Biochemist: A loop proline, flanked by isoleucine and serine, marks this site on the target, a HIT family protein from Bacteria candidate phyla. We start with a 63-residue minibinder.

Target: MASIFSRIIAGEIPSYKIYEDELVYAFLDIHPLTPGHTLLIPKIEEPYFANLPQNYASALMLTAQKLAQALDRATGCKRTQLMIAGRDVPHTHLHLIPSNSMHDLRKEETLNLTPEEMKEIQSQILSFL

Starting binder: MSEELSEELVELFEEILDYLARFGPEGMEAAERIFEELLERLKDDPEARRRIIEAYNRFQAQQ

Predicted starting complex, target first:
Amino acid sequence: MASIFSRIIAGEIPSYKIYEDELVYAFLDIHPLTPGHTLLIPKIEEPYFANLPQNYASALMLTAQKLAQALDRATGCKRTQLMIAGRDVPHTHLHLIPSNSMHDLRKEETLNLTPEEMKEIQSQILSFL
Amino acid sequence: MSEELSEELVELFEEILDYLARFGPEGMEAAERIFEELLERLKDDPEARRRIIEAYNRFQAQQ
């Protein structure tokens, strides 16, 4: 059964798109821990990173490196931190979280940004890609 | 469709609706399109259609 992420990739569900190529898709998390919190996903519905075909795993990491540089510049954070998930939505996704401390990764509350604020952050990130 | 698969479909649909509600007006337009797509795909499954309609109605009542 297609995940919400697969529908975002297909364009059936809108997203704040940051990057897309043949193997991967990246978009803003609508429940961000910090401004610019980004999800990077493979264009294959595999929940577990370790089971990904090698080409998808490689594309994810190379893209994550490029996106982290853009996120650092767009947000002014000390560094973007990465976390890999795939249980809550059964589709591997890399969290890229612009961060100034490890506390930013452990927050329990997310930000409530308006669509206008999200579009502005999206635009800032895109300007550094 | 089995009752378990129908429940999974409704849960996925509700997750999508919750996402779309936070996305603003473009999200609400997408919610309507997805609802109509699901009804067409379920045209031969009246029970699944009824459950999807009920989920959409609950979602709209919350907006």

Structural biologist: That proline is the target's Pro14. Every structure and outcome here is computed, with no experimental check. Each candidate makes replacements in the incumbent, the best binder so far.

Biochemist: Binder Leu20, in helix 1, rests on target Ile13 and Pro14, while loop residue Gly24 grazes target Pro115. Does p.Leu20Gln/p.Gly24Tyr leave binding unchanged?

Structural biologist: No, predicted binding goes down, and no reliable pose emerges. Glutamine may suit that nonpolar patch poorly, or tyrosine may strain the loop.

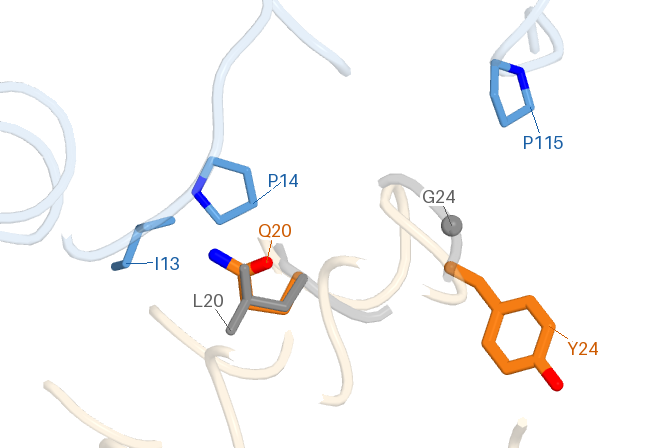
Binder p.Leu20Gln/p.Gly24Tyr by target Ile13, Pro14 and Pro115, with old side chains gray, new ones orange and target residues blue. Each close-up shows one of several predicted models, with close polar atoms joined by dashes; the text follows the consensus of the predictions, so the two can differ.

Biochemist: Identify the impact of p.Glu15Asp/p.Tyr19Phe in helix 1. Glu15 brushes target Ile4 and Val89; Tyr19 contacts target Ile4, Ile8, Ile13 and Ile30 and hydrogen-bonds to Pro14's backbone.

Structural biologist: Predicted binding strength decreases, leaving the placement uncertain. Phenylalanine lacks the hydroxyl that probably makes that bond, though aspartate may also destabilize the helix.

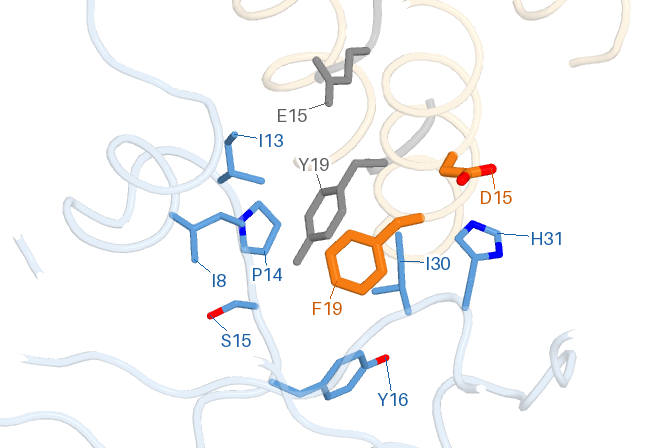
Binder p.Glu15Asp/p.Tyr19Phe near target Ile8, Pro14 and Ile30.

Biochemist: Binder Phe23, ending helix 1, covers target Pro14, Ser15 and Tyr16; Ala30, in helix 2, meets that proline too. Does p.Phe23Tyr/p.Ala30Glu damage the interface?

Structural biologist: Yes, predicted binding suffers, with no convincing pose. Both add polar groups beside a nonpolar ring, so either could be responsible.

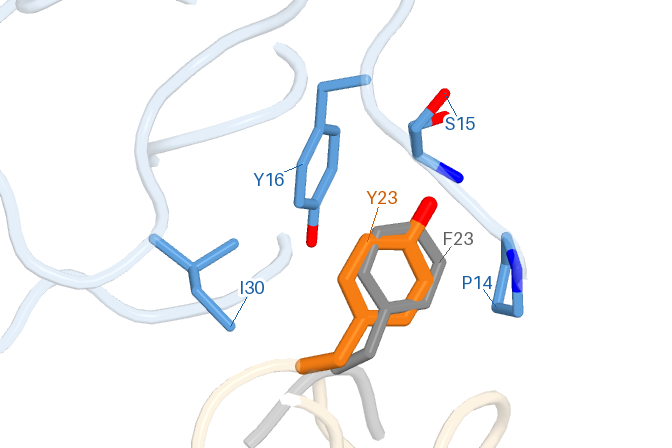
Binder p.Phe23Tyr by target Pro14, Ser15 and Tyr16.

Biochemist: Does p.Leu20His/p.Glu37Lys push affinity up or down? Leu20 lies on target Ile13 and Pro14; Glu37, in helix 2, just reaches target Arg7.

Structural biologist: Down, in the prediction, and the binder cannot be placed confidently. Histidine puts polarity on a greasy surface, and lysine could repel the arginine.

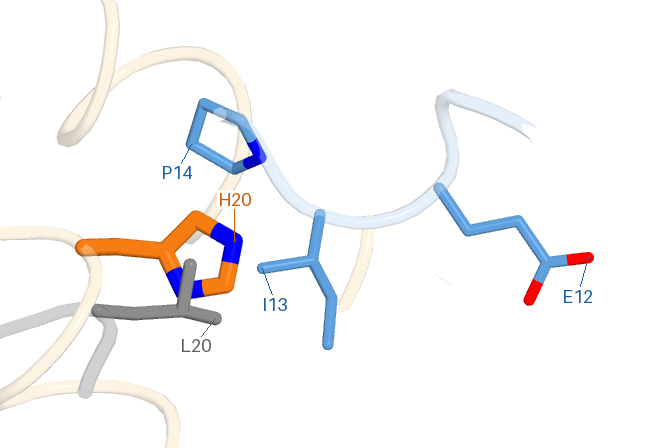
Binder p.Leu20His by target Glu12, Ile13 and Pro14.

Biochemist: How does p.Tyr19Gln/p.Leu38Phe rank? Tyr19 spans the target's isoleucine cluster and bonds to its Pro14; Leu38, in helix 2, has no lasting contact.

Structural biologist: Above the incumbent in predicted binding, so both replacements stay. Gln19 keeps the backbone bond and touches target Ile8 and Ile30, while Phe38 reaches target Arg7. Binder Asp18 takes over from Arg22 against target His31. A slimmer hydrogen-bonding side chain may let the helix settle, but the credit cannot be divided.

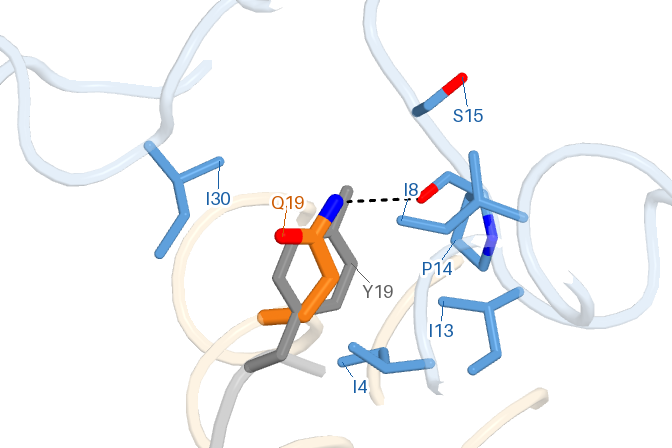
Binder p.Tyr19Gln among target Ile4, Ile8, Pro14 and Ile30.

Biochemist: Binder Arg22, in helix 1, touches target Ile30 and bonds to target Asn112 and, through backbone, Tyr16. Does p.Arg22Gln leave binding unchanged?

Structural biologist: No, predicted binding rises sharply, and this becomes the incumbent. Gln22 retains the backbone bond, adds packing and another hydrogen bond with target Tyr16, and trades Asn112 for the target's Leu113 backbone. A shorter, neutral, polar side chain seems to fit better here.

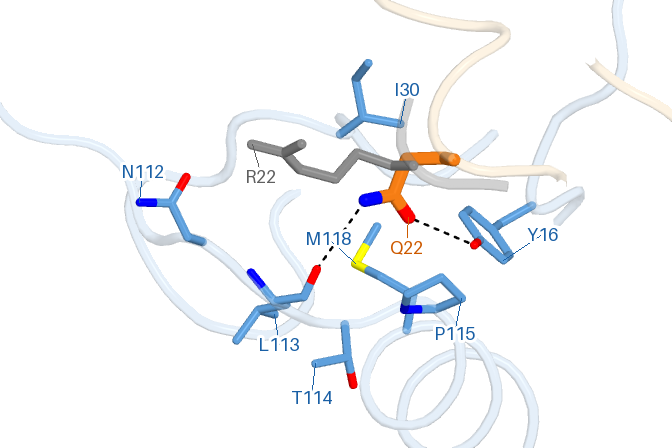
Binder p.Arg22Gln by target Tyr16, Ile30, Asn112 and Leu113.

Biochemist: What is the impact of p.Gln19Tyr/p.Ile34Leu? Gln19 touches target Ile8, Ile13 and Ile30 and bonds to Pro14; Ile34, in helix 2, also meets Ile13.

Structural biologist: Predicted binding weakens. Leu34 keeps its contact and Tyr19 adds target Ile4, but binder Asp18 loses target His31, and Gln22 loses its backbone bond to target Tyr16. The bulky ring may displace its neighbors, although leucine could contribute.

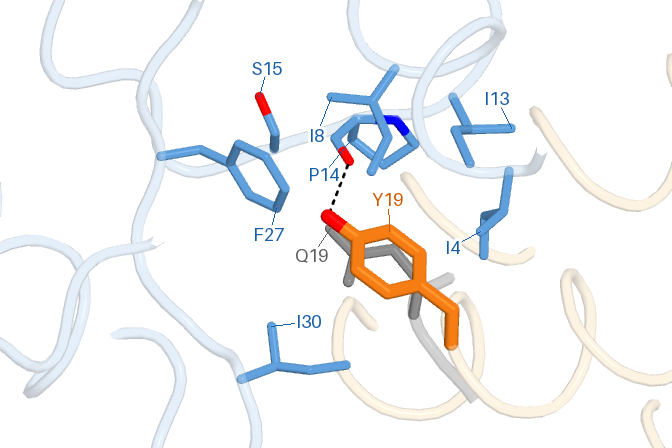
Binder p.Gln19Tyr among target Ile4, Ile8, Ile13 and Ile30.

Biochemist: Binder Arg41, in helix 2, leans on target Met1 near the like-charged Arg7. Does p.Arg41Tyr harm the interface?

Structural biologist: No, predicted binding holds about steady, and the incumbent stays. Tyrosine keeps the methionine contact; removing the charge apparently gains little here.

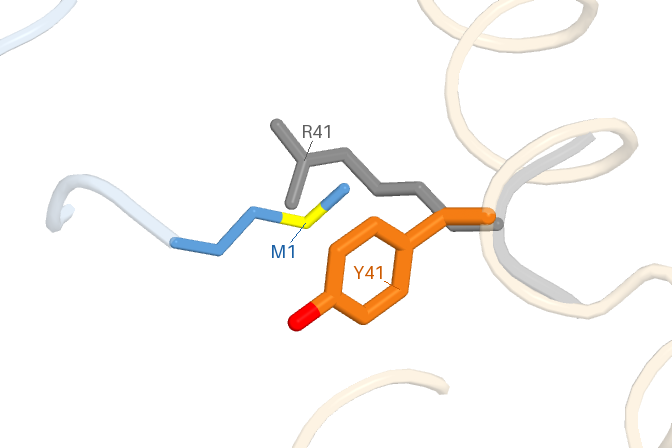
Binder p.Arg41Tyr beside target Met1.

Biochemist: Which way does p.Gln22His/p.Glu26Ala push affinity? Gln22 bonds to target Tyr16 and Leu113; Glu26, in helix 2, touches target Pro14.

Structural biologist: Neither direction, the prediction suggests, so neither is kept. His22 preserves both bonds to Tyr16 but loses Leu113, and Ala26 leaves the proline. Those lost contacts look dispensable.

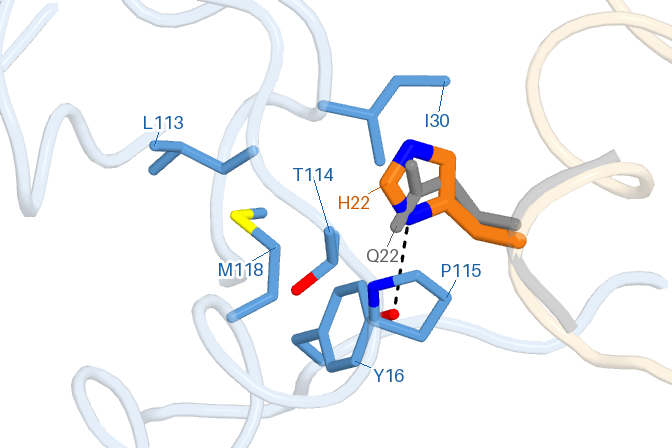
Binder p.Gln22His by target Tyr16, Ile30 and Leu113.

Biochemist: Where does p.Gln19Met/p.Arg41Lys rank? Gln19 bonds to the target's Pro14 backbone amid isoleucines, and Arg41 touches target Met1.

Structural biologist: Far below the incumbent in predicted binding, without a dependable pose. Lysine conserves the charge, whereas methionine cannot replace the amide's hydrogen bond, making it the likelier, though unproven, cause.

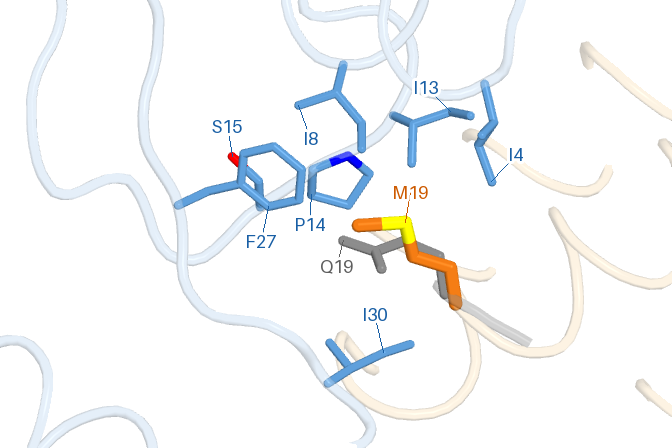
Binder p.Gln19Met near target Ile8, Ile13, Pro14 and Ile30.

Biochemist: In the incumbent, Glu37 forms a salt bridge with target Arg7, and Phe38 contacts target Met1. Is binding unchanged by p.Glu37Asn/p.Phe38Tyr?

Structural biologist: No, predicted binding falls steeply. Asn37 makes no steady contact, and Tyr38 only skims Arg7. Losing the charge pair and the methionine packing together probably loosens helix 2's hold.

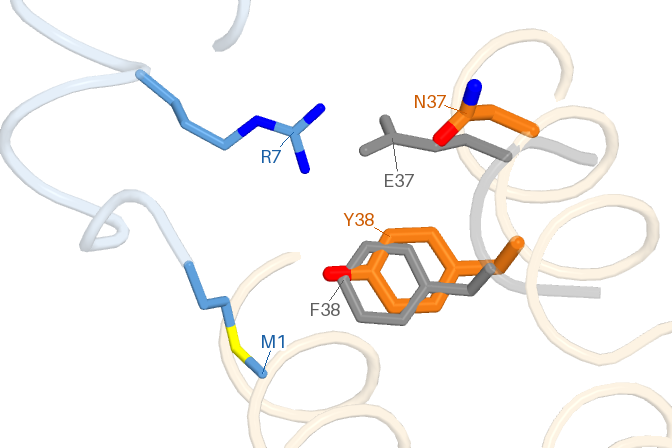
Binder p.Glu37Asn/p.Phe38Tyr by target Met1 and Arg7.

Biochemist: Identify the effect of p.Phe23Tyr alone, where phenylalanine covers target Pro14, Ser15 and Tyr16.

Structural biologist: Predicted binding strength decreases greatly, and no trustworthy pose remains. The only addition is a hydroxyl, which presumably finds no room or no partner.

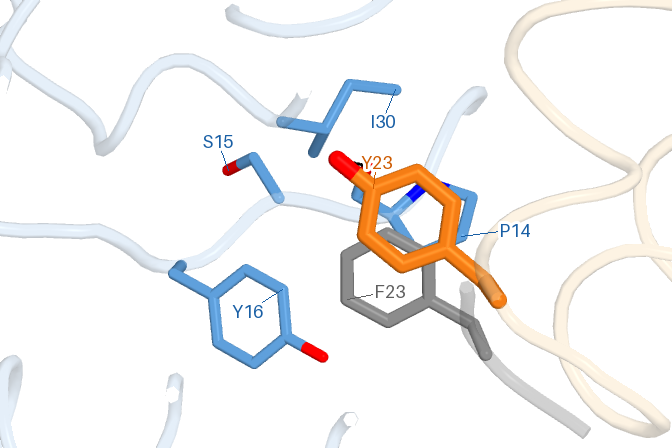
Binder p.Phe23Tyr against target Pro14, Ser15, Tyr16 and Ile30.

Biochemist: Binder Leu12, in helix 1, sits on target Met1 and Ile4; Gln22 bonds to target Tyr16 and Leu113. Does p.Leu12Asn/p.Gln22Leu damage the interface?

Structural biologist: Yes, binding is expected to suffer. Asn12 swaps its packing for a bond to the target's Ala2 backbone. Leu22 touches target Tyr16, Ile30 and Pro115 but makes no hydrogen bonds. Each may put the opposite chemistry where it is needed.

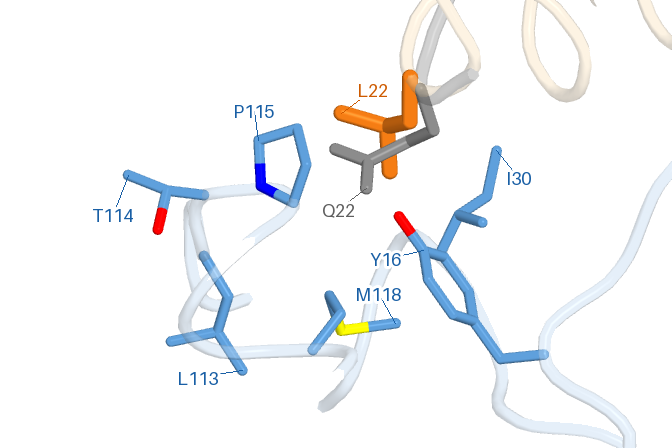
Binder p.Gln22Leu by target Tyr16, Ile30 and Pro115.

Biochemist: Asp18, in helix 1, hydrogen-bonds to target His31, and Glu26 touches target Pro14. Does p.Asp18Thr/p.Glu26Trp move affinity up or down?

Structural biologist: Far down, as modelled. Thr18 loses the histidine, while Trp26 lands on target Ile4, Ile8, Ile30 and His31 and bonds to Asp29. Binder Leu12 loses its packing too. The binder appears to shift, with the tryptophan's new contacts failing to compensate.

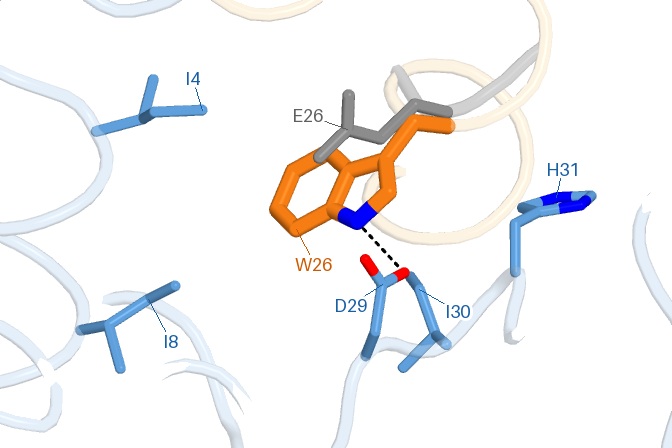
Binder p.Glu26Trp by target Ile4, Ile8, Asp29, Ile30 and His31, with the old binder laid onto the new pose.

Biochemist: How would you rank p.Phe23Leu, again at the ring covering target Pro14 through Tyr16?

Structural biologist: Well below the incumbent, with much weaker predicted binding and an unresolved placement. Leucine is hydrophobic too, so the flat ring's shape probably matters.

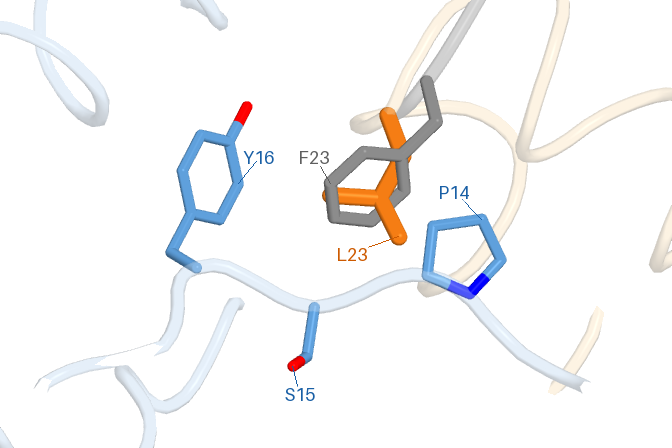
Binder p.Phe23Leu by target Pro14, Ser15 and Tyr16.

Biochemist: Does p.Gln19Met/p.Phe23Tyr leave binding unchanged? Gln19 bonds to target Pro14, and Phe23 lies against it.

Structural biologist: No, predicted binding drops heavily, with no credible pose. Tyr23 alone does that already, so this says little about methionine.

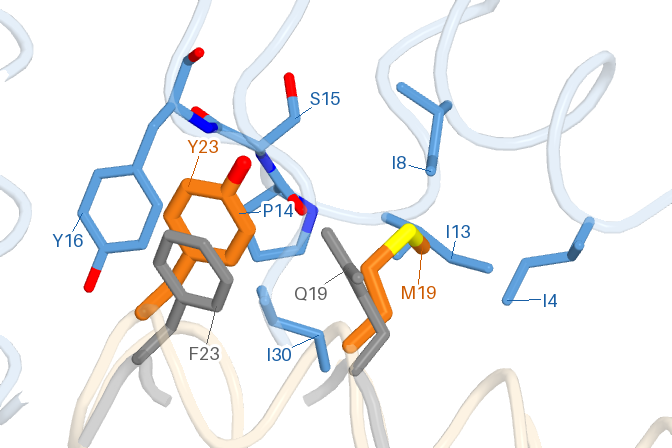
Binder p.Gln19Met/p.Phe23Tyr near target Ile13, Pro14 and Tyr16, with the variant laid onto the earlier design's pose.

Biochemist: What impact does p.Ser6Ala/p.Glu15Met have? In helix 1, Ser6 has no regular partner, and Glu15 grazes target Ile4 and Asp88.

Structural biologist: Predicted binding strength increases, and both carry forward. Met15 nestles against target Ile4 and Val89, plausibly a better match than a carboxylate near aspartate. Ala6 makes no steady contact but could stabilize the helix.

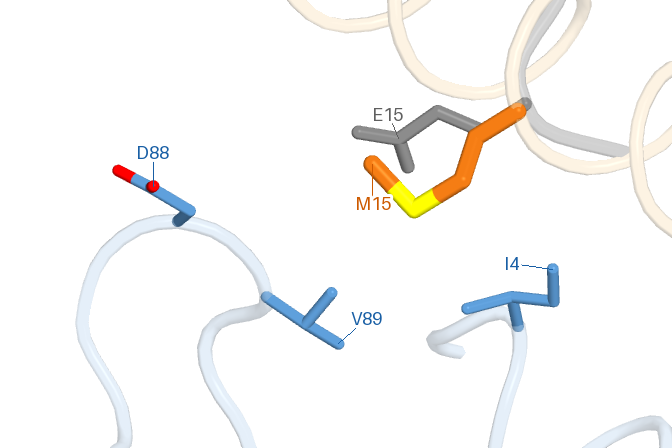
Binder p.Glu15Met by target Ile4, Asp88 and Val89.

Biochemist: Binder Leu9, in helix 1, and Arg41 both touch target Met1. Does p.Leu9Ala/p.Arg41Tyr hurt the interface?

Structural biologist: No, it is predicted to benefit binding, giving a new incumbent. Tyr41 stays on the methionine, while Ala9 hardly reaches it. The contacts don't explain the gain, and tyrosine alone made little difference in an earlier design.

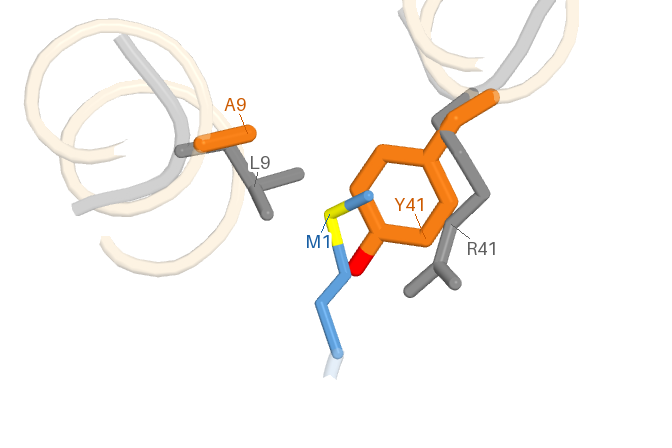
Binder p.Leu9Ala/p.Arg41Tyr around target Met1.

Biochemist: Ile16, in helix 1, contacts target Ile4, Arg7 and Ile13; Phe23 covers target Pro14 through Tyr16. Does p.Ile16Thr/p.Phe23Trp raise or lower affinity?

Structural biologist: It lowers predicted affinity greatly. Trp23 keeps the same partners, but Thr16 retains only Ile13, and binder Gln19 and Gln22 lose their backbone bonds to target Pro14 and Tyr16. The larger ring may pry the helix away, or threonine may undercut its packing.

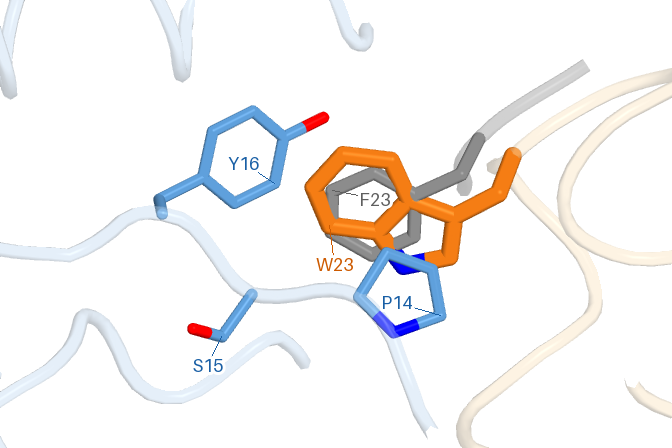
Binder p.Phe23Trp by target Pro14, Ser15 and Tyr16.

Biochemist: Which design is best overall?

Structural biologist: The one carrying p.Ser6Ala/p.Leu9Ala/p.Glu15Met/p.Tyr19Gln/p.Arg22Gln/p.Leu38Phe/p.Arg41Tyr. Its predicted binding far exceeds the starting design's, and its modelled interface is confident.

Final binder: MSEELAEEAVELFEMILDQLAQFGPEGMEAAERIFEEFLEYLKDDPEARRRIIEAYNRFQAQQ

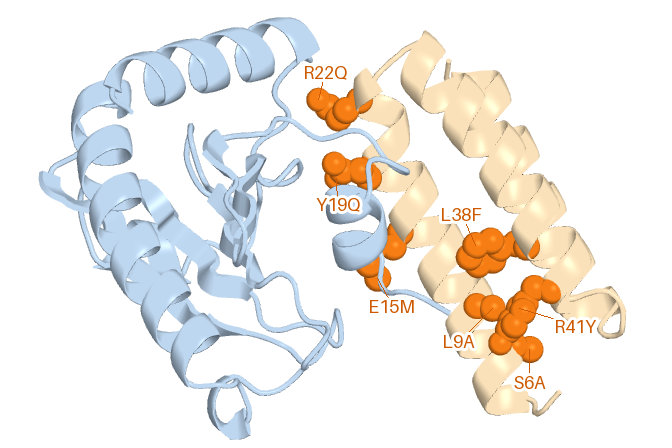
The final complex, with the target pale blue, the binder pale orange and side chains that differ from the start as orange spheres.

Biochemist: So what does this target want?

Structural biologist: The predictions favor phenylalanine at binder position 23, over target Pro14 through Tyr16, with hydrogen-bonding neighbors: Gln19 for the target's Pro14 backbone, glutamine or perhaps histidine at 22 for its Tyr16, and Asp18 for its His31. Hydrophobic binder residues at 12, 15, 16, 20 and 34 cover the patch around target Ile4 and Ile13. In helix 2, Glu37 pairs with target Arg7, while Phe38 and Tyr41 meet target Met1.

The clearest things to avoid are tyrosine or leucine at binder position 23 and arginine at 22. On evidence from paired replacements only, the predictions also disfavor nonpolar side chains at 19 or 22, polar ones at 12, 16 or 20, tryptophan at 23 or 26, and losing the acids at 18 or 37.